Interviewer: The target is holo-[acyl-carrier-protein] synthase from the Parcubacteria group: MIGIDIADIKRFKKIKQEDFSLWEKVFTDSEWEYCFNKPNPSQHLAGIFASKEAVMKAVGSDIMKRYDLIEVTHDGNGKPNVVLKTKEIHKLEISISHDGGLAIAVAIKIK

The starting design is a 63-residue minibinder: MDLEEGVDFLYEIAKKVKSPRLRVKVLKMARNLIERYAENPSPRLRELYRIIDRMIRELEAAQ

Co-folded model of the target and the binder:
């Protein structure tokens, strides 16, 4: 099962680091910190958002619009990973790309 | 969507994006899906792989 989402980076251009309280239902503390430690936070915010949308599509109705149940992390090499806070165990892999004003994410359910 | 549908969708996105850099990135996402997860690819999926792989090589050679 595969989920794919595209997010327009422009939607995230006006978000400032001090705005976290307005966005904490969508992004975790760790995701927020990750993005704002990058030169271009908006593309990383868009990528994480697209990733969560892709994950929702791959898993289905159990987590639809439950951004709080999905956390995107990055390993030492910058590879994105996803942690689900659901009762059911889902193993997922994700891939994220951004350029040209768009962020594109793919989520694939392994098992 | 299933694997073949996902690859088809990414291929269609790649044809529509204006940025050549993003086009290559999306094509690589599609190729990676096939390489890592297609255990018994259909004739269509095998054809898509050949097309995608060729497009990547041509776009990178043009840089």

How does it sit?

Designer: The structures and outcomes here are all computed, and none is measured. Two binder helices lie across the target's strands. The first helix and the residues before it cover target I2, I4 and I6. The second sets L22, M29 and L33 against a hydrophobic surface including target L102, I104 and V106, with polar contacts near E93 and D99 at either end.

Interviewer: Take L to W at position 3 and Y to M at position 37. Binder L3 rests on target I2, while Y37 hydrogen-bonds to target E93 and lies against I108 and I110.

Designer: Predicted affinity is lower. W3 only grazes target I2, and M37 only grazes I108. Methionine cannot replace tyrosine's hydrogen bond, though either substitution could be responsible.

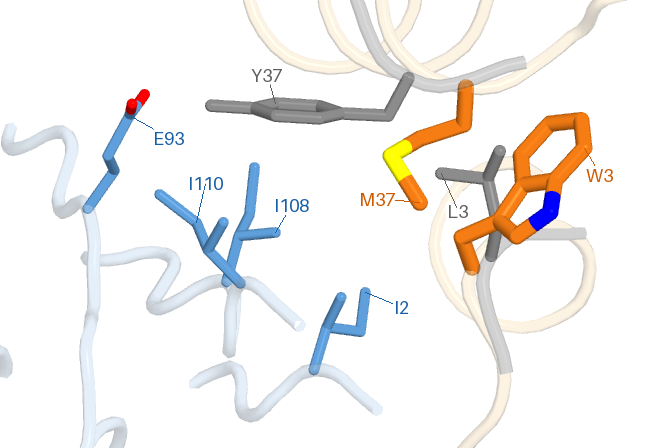
Binder L3W and Y37M near target I2, E93, I108 and I110, with old side chains gray, new ones orange and target residues blue. Throughout, dashed lines are the polar contacts of just the one model drawn; the text counts only contacts that most of the models share.

Interviewer: What about G to A at position 6 and E to K at position 39? Binder G6 brushes target I4, and E39 has no stable contact.

Designer: This variant outperforms the start by a wide margin in silico and becomes the current lead. A6 nestles against target I2, binder L33 gains target I108, and K39 stays clear. Alanine might fill a small gap and steady the helix, but the charge reversal may also matter.

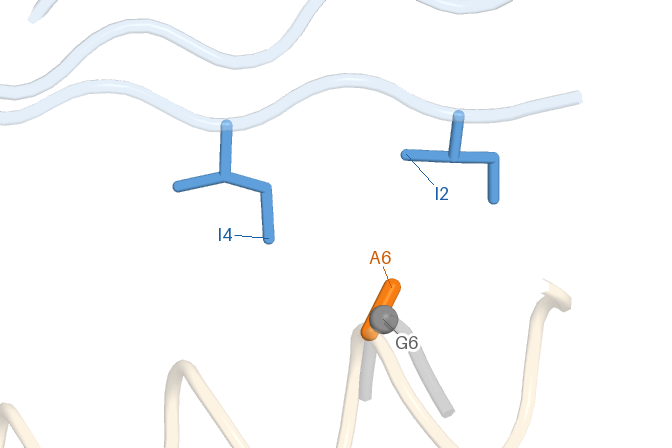
Binder G6A beside target I2 and I4.

Interviewer: Next, A to S at position 6 and M to L at position 29. Binder A6 meets target I2, and M29 spans target S95, I96, I104, A105 and V106.

Designer: The pair is expected to reduce affinity sharply, and no reliable placement emerges. Branched leucine may lack methionine's flexible reach across the strands, or serine may be too polar for its spot.

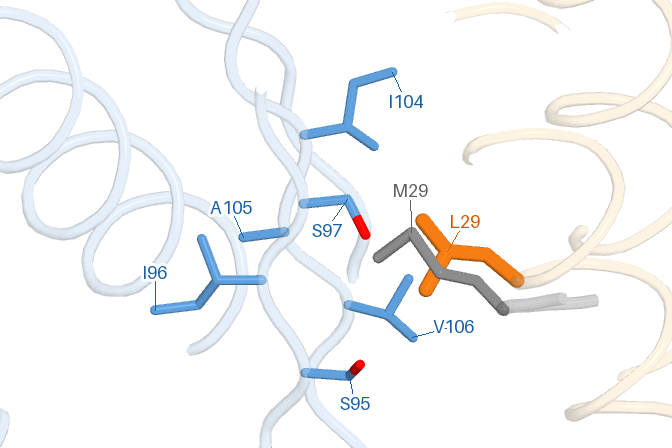
Binder M29L among target S95, I96, S97, I104, A105 and V106.

Interviewer: And R to K at position 36 with Y to F at position 49? Binder R36 initially paired with target E93, but in the current lead neither residue keeps a contact.

Designer: Predicted affinity is essentially unchanged, so neither is kept. K36 forms a salt bridge with target E93, and F49 stays off the interface. An exposed ion pair may gain little over contact with water.

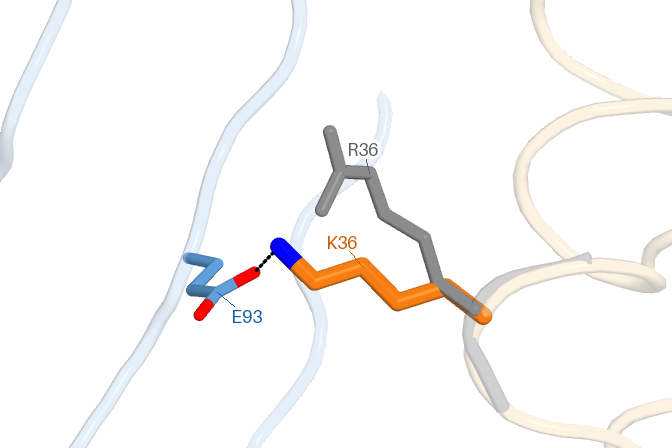
Binder R36K beside target E93.

Interviewer: Consider L to W at position 22 and Y to Q at position 37. Binder L22 sits among target H98, D99, L102 and I104, and Y37 links to target E93, I108 and I110.

Designer: It underperforms badly in silico. W22 hydrogen-bonds to target S97, but binder S19 and K25 lose their hydrogen bonds to target D99 and H98, perhaps displaced by the large ring. Q37 retains only target I108, so both ends of the helix give something up.

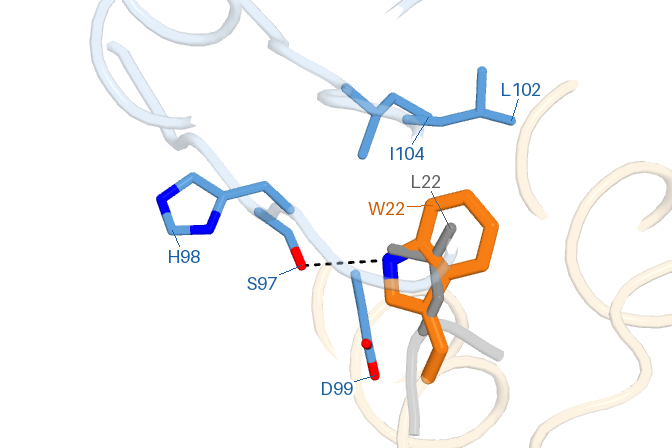
Binder L22W with target S97, H98, D99, L102 and I104.

Interviewer: How about M to K at position 1 and A to V at position 6? Binder M1 makes a backbone hydrogen bond with target I2 and covers I2 and I4. A6 also touches target I2.

Designer: Predicted affinity is far lower, and the binder's position becomes uncertain. Lysine brings charge to a greasy patch, and valine could crowd it. Either might be enough.

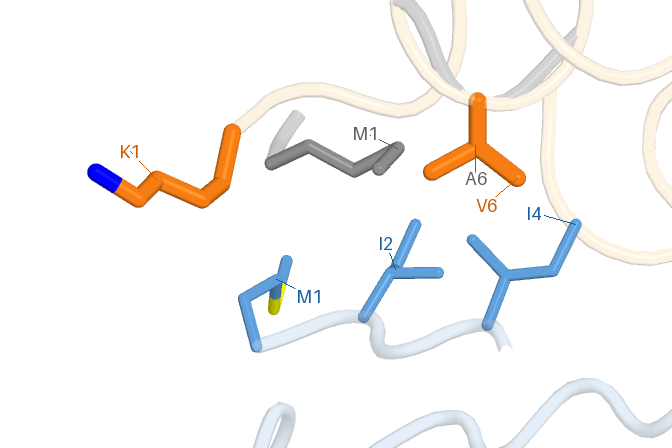
Binder M1K and A6V near target M1, I2 and I4.

Interviewer: Then L to F at position 3 and L to I at position 22? Binder L3 contacts target I2, and L22 contacts target H98, D99, L102 and I104.

Designer: A large loss of affinity is expected, with no dependable pose. Both positions stay hydrophobic, which suggests shape matters. Isoleucine, for instance, branches closer to the backbone than leucine.

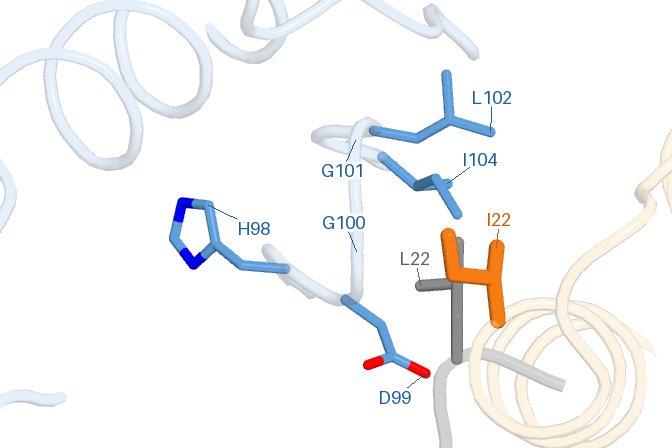
Binder L22I with target H98, D99, G100, G101, L102 and I104.

Interviewer: Suppose A to D at position 6 accompanies M to L at position 29. Binder A6 faces target I2, and M29 the strands around target I104.

Designer: This heavily underperforms in silico, without a convincing pose. Burying aspartate beside isoleucine is probably costly. Leucine is common to both variants at position 29, but never appears without a change at position 6.

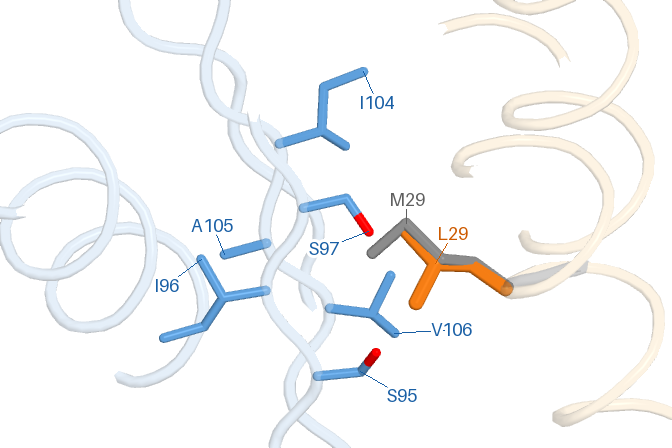
Binder M29L, laid onto the earlier design's pose, with target S95, I96, S97, I104, A105 and V106.

Interviewer: What of F to R at position 9 with R to K at position 36? Binder F9 leans on target I4, and R36 has no lasting partner.

Designer: Together they are expected to enhance affinity, and this becomes the current lead. R9 still lies against target I4, and K36 pairs with target E93. Arginine's carbon chain may cover the isoleucine while its charge stays in water. K36 brought no gain alongside F49, which points toward R9 without isolating it.

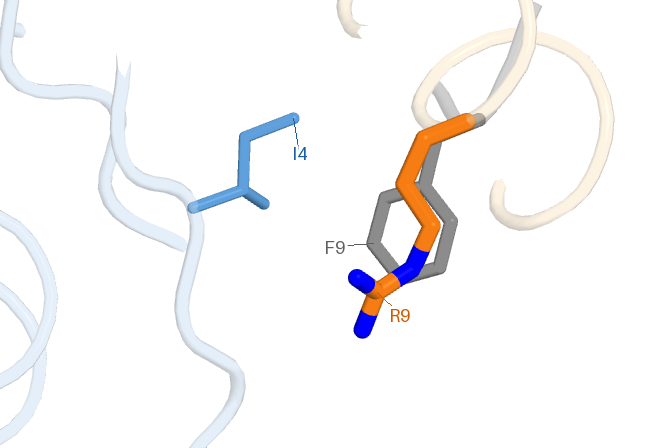
Binder F9R beside target I4.

Interviewer: Now R to K at position 21 and L to N at position 22. Binder R21 forms a salt bridge with target D99, and L22 touches target S97, H98, D99, L102 and I104.

Designer: Predicted affinity drops steeply, and the model cannot place the binder with confidence. Lysine preserves the charge, so the likelier cause is polar asparagine replacing leucine against target L102 and I104.

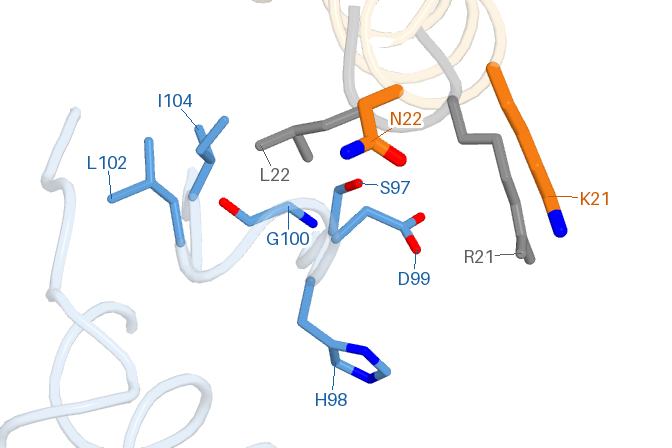
Binder R21K and L22N near target S97, H98, D99, G100, L102 and I104.

Interviewer: And S to H at position 19 with Y to V at position 37? Binder S19 hydrogen-bonds to target D99, and Y37 to target E93 while touching I108.

Designer: In silico, it greatly underperforms the current lead. H19 lies against target G100, V37 keeps target I108, and binder L22 loses target H98. Both hydrogen bonds disappear, plausibly loosening each end of the interface.

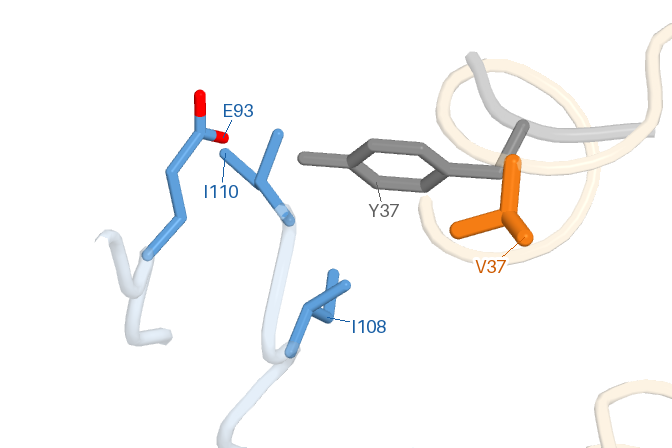
Binder Y37V with target E93, I108 and I110.

Interviewer: Take D to N at position 2 and V to L at position 24. Binder D2 skims target I2, and V24 has no regular contact.

Designer: Predicted affinity holds about level, and the current lead stays. N2 lightly touches target M1 and I2, and L24 remains uninvolved. Such peripheral positions probably tolerate conservative substitutions.

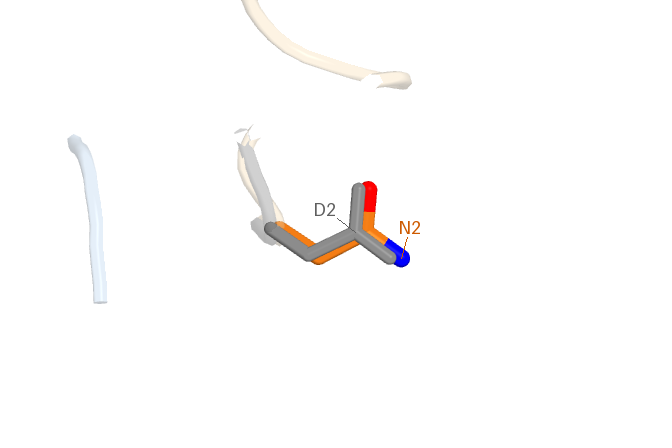
Binder D2N, with no target residue close enough to be drawn.

Interviewer: What about V to I at position 17 and L to I at position 22? Binder V17 grazes target L102, and L22 occupies its site by target L102 and I104.

Designer: They are expected to reduce affinity greatly, and no trustworthy pose appears. Isoleucine at position 22 has now fared poorly with different partners, strengthening the inference that leucine's shape suits this site.

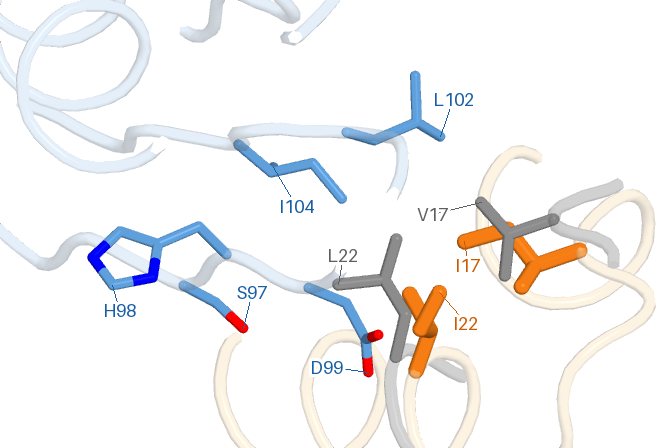
Binder V17I and L22I near target S97, H98, D99, L102 and I104.

Interviewer: Consider A to Y at position 6 and S to Q at position 19. Binder A6 abuts target I2, and S19 hydrogen-bonds to target D99.

Designer: Predicted affinity is much lower, with the placement unresolved. Tyrosine may be too bulky for the space, and glutamine too long to reproduce serine's bond.

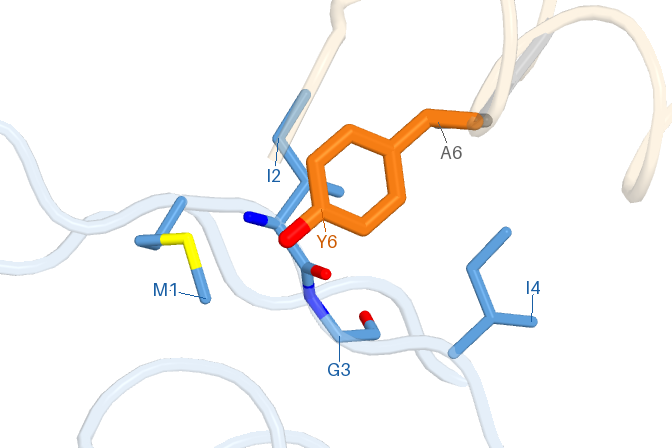
Binder A6Y, laid onto the earlier design's pose, with target M1, I2, G3 and I4.

Interviewer: Then M to A at position 1 and D to N at position 2? Binder M1 holds target I2 and I4, and D2 only skims target I2.

Designer: This variant underperforms severely in silico. A1 keeps no stable contact, even through its backbone, while N2 brushes target M1 and I2. Since N2 was tolerated earlier, losing methionine is the likely cause. Its side chain may hold the terminus in position for the backbone bond.

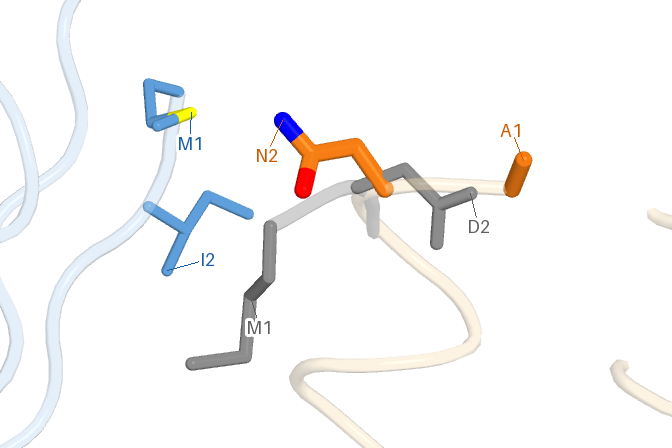
Binder M1A and D2N near target M1 and I2, with the old binder laid onto the new pose.

Interviewer: How about E to R at position 12 and K to N at position 25? Binder E12 has no steady partner. K25 touches target S97, hydrogen-bonds to the H98 backbone and forms a salt bridge with D99.

Designer: Predicted affinity is higher, making this the current lead. N25 trades those contacts for a hydrogen bond to target S97. Binder M29 gains target I96 and S97 while losing A105, and binder S19 settles against target D99. The shorter side chain may let the helix seat better, though R12, which makes no contact, could contribute through charge.

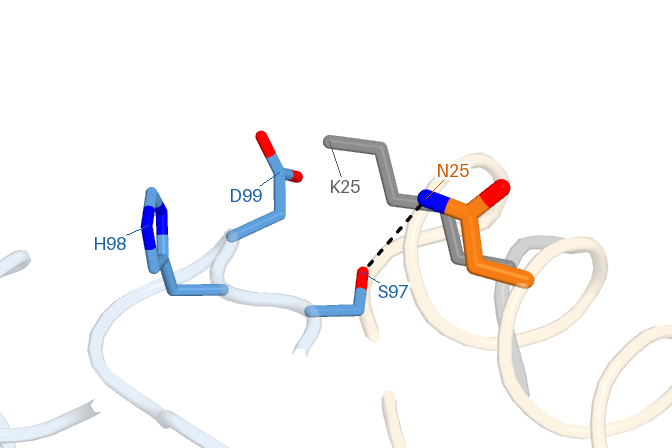
Binder K25N with target S97, H98 and D99.

Interviewer: And A to G at position 6 with Y to F at position 49? Binder A6 rests against target I2, and Y49 is off the interface.

Designer: It performs about the same in silico, so neither is kept. G6 brushes target I2 and I4, and F49 makes no contact. Smallness seems to matter more here than alanine's methyl group, and the contacts leave the earlier large gain from A6 with K39 unexplained.

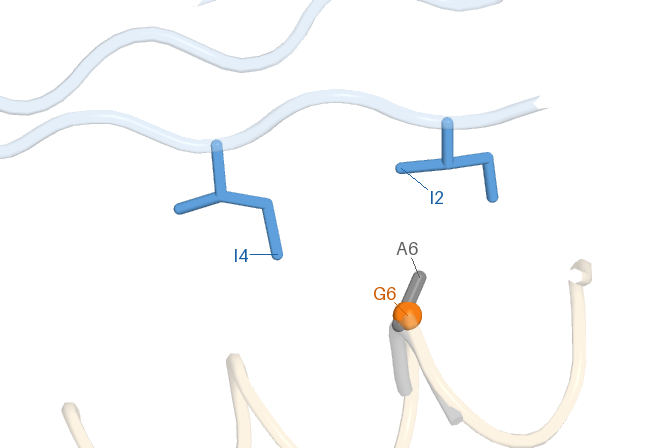
Binder A6G beside target I2 and I4.

Interviewer: Which design comes out best overall?

Designer: The current lead, carrying A6, R9, R12, N25, K36 and K39. Its modelled interface is confident, and it far outperforms the start in silico: MDLEEAVDRLYRIAKKVKSPRLRVNVLKMARNLIEKYAKNPSPRLRELYRIIDRMIRELEAAQ

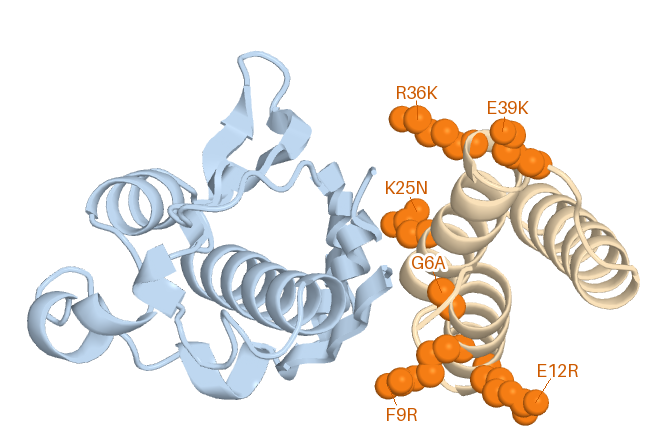
The final complex, with the target pale blue, the binder pale orange and side chains that differ from the start as orange spheres.

Interviewer: What does this target want from a binder?

Designer: The predictions favor hydrophobic cover for its strands: binder M1, L3 and L10 around target I2 and I4, I13 on target I6, L22 by target L102 and I104, and M29 and L33 across target I104 and V106. Position 6 suits alanine or glycine, and position 9 accepts arginine. At the edges, they favor binder S19 bonding to target D99, N25 to target S97, and Y37 to target E93, which K36 also reaches.

They argue against enlarging position 6, adding aromatic bulk at position 3, and replacing M1, S19, L22, M29 or Y37, even with similar side chains. Because substitutions come in pairs, each of those cautions is an inference.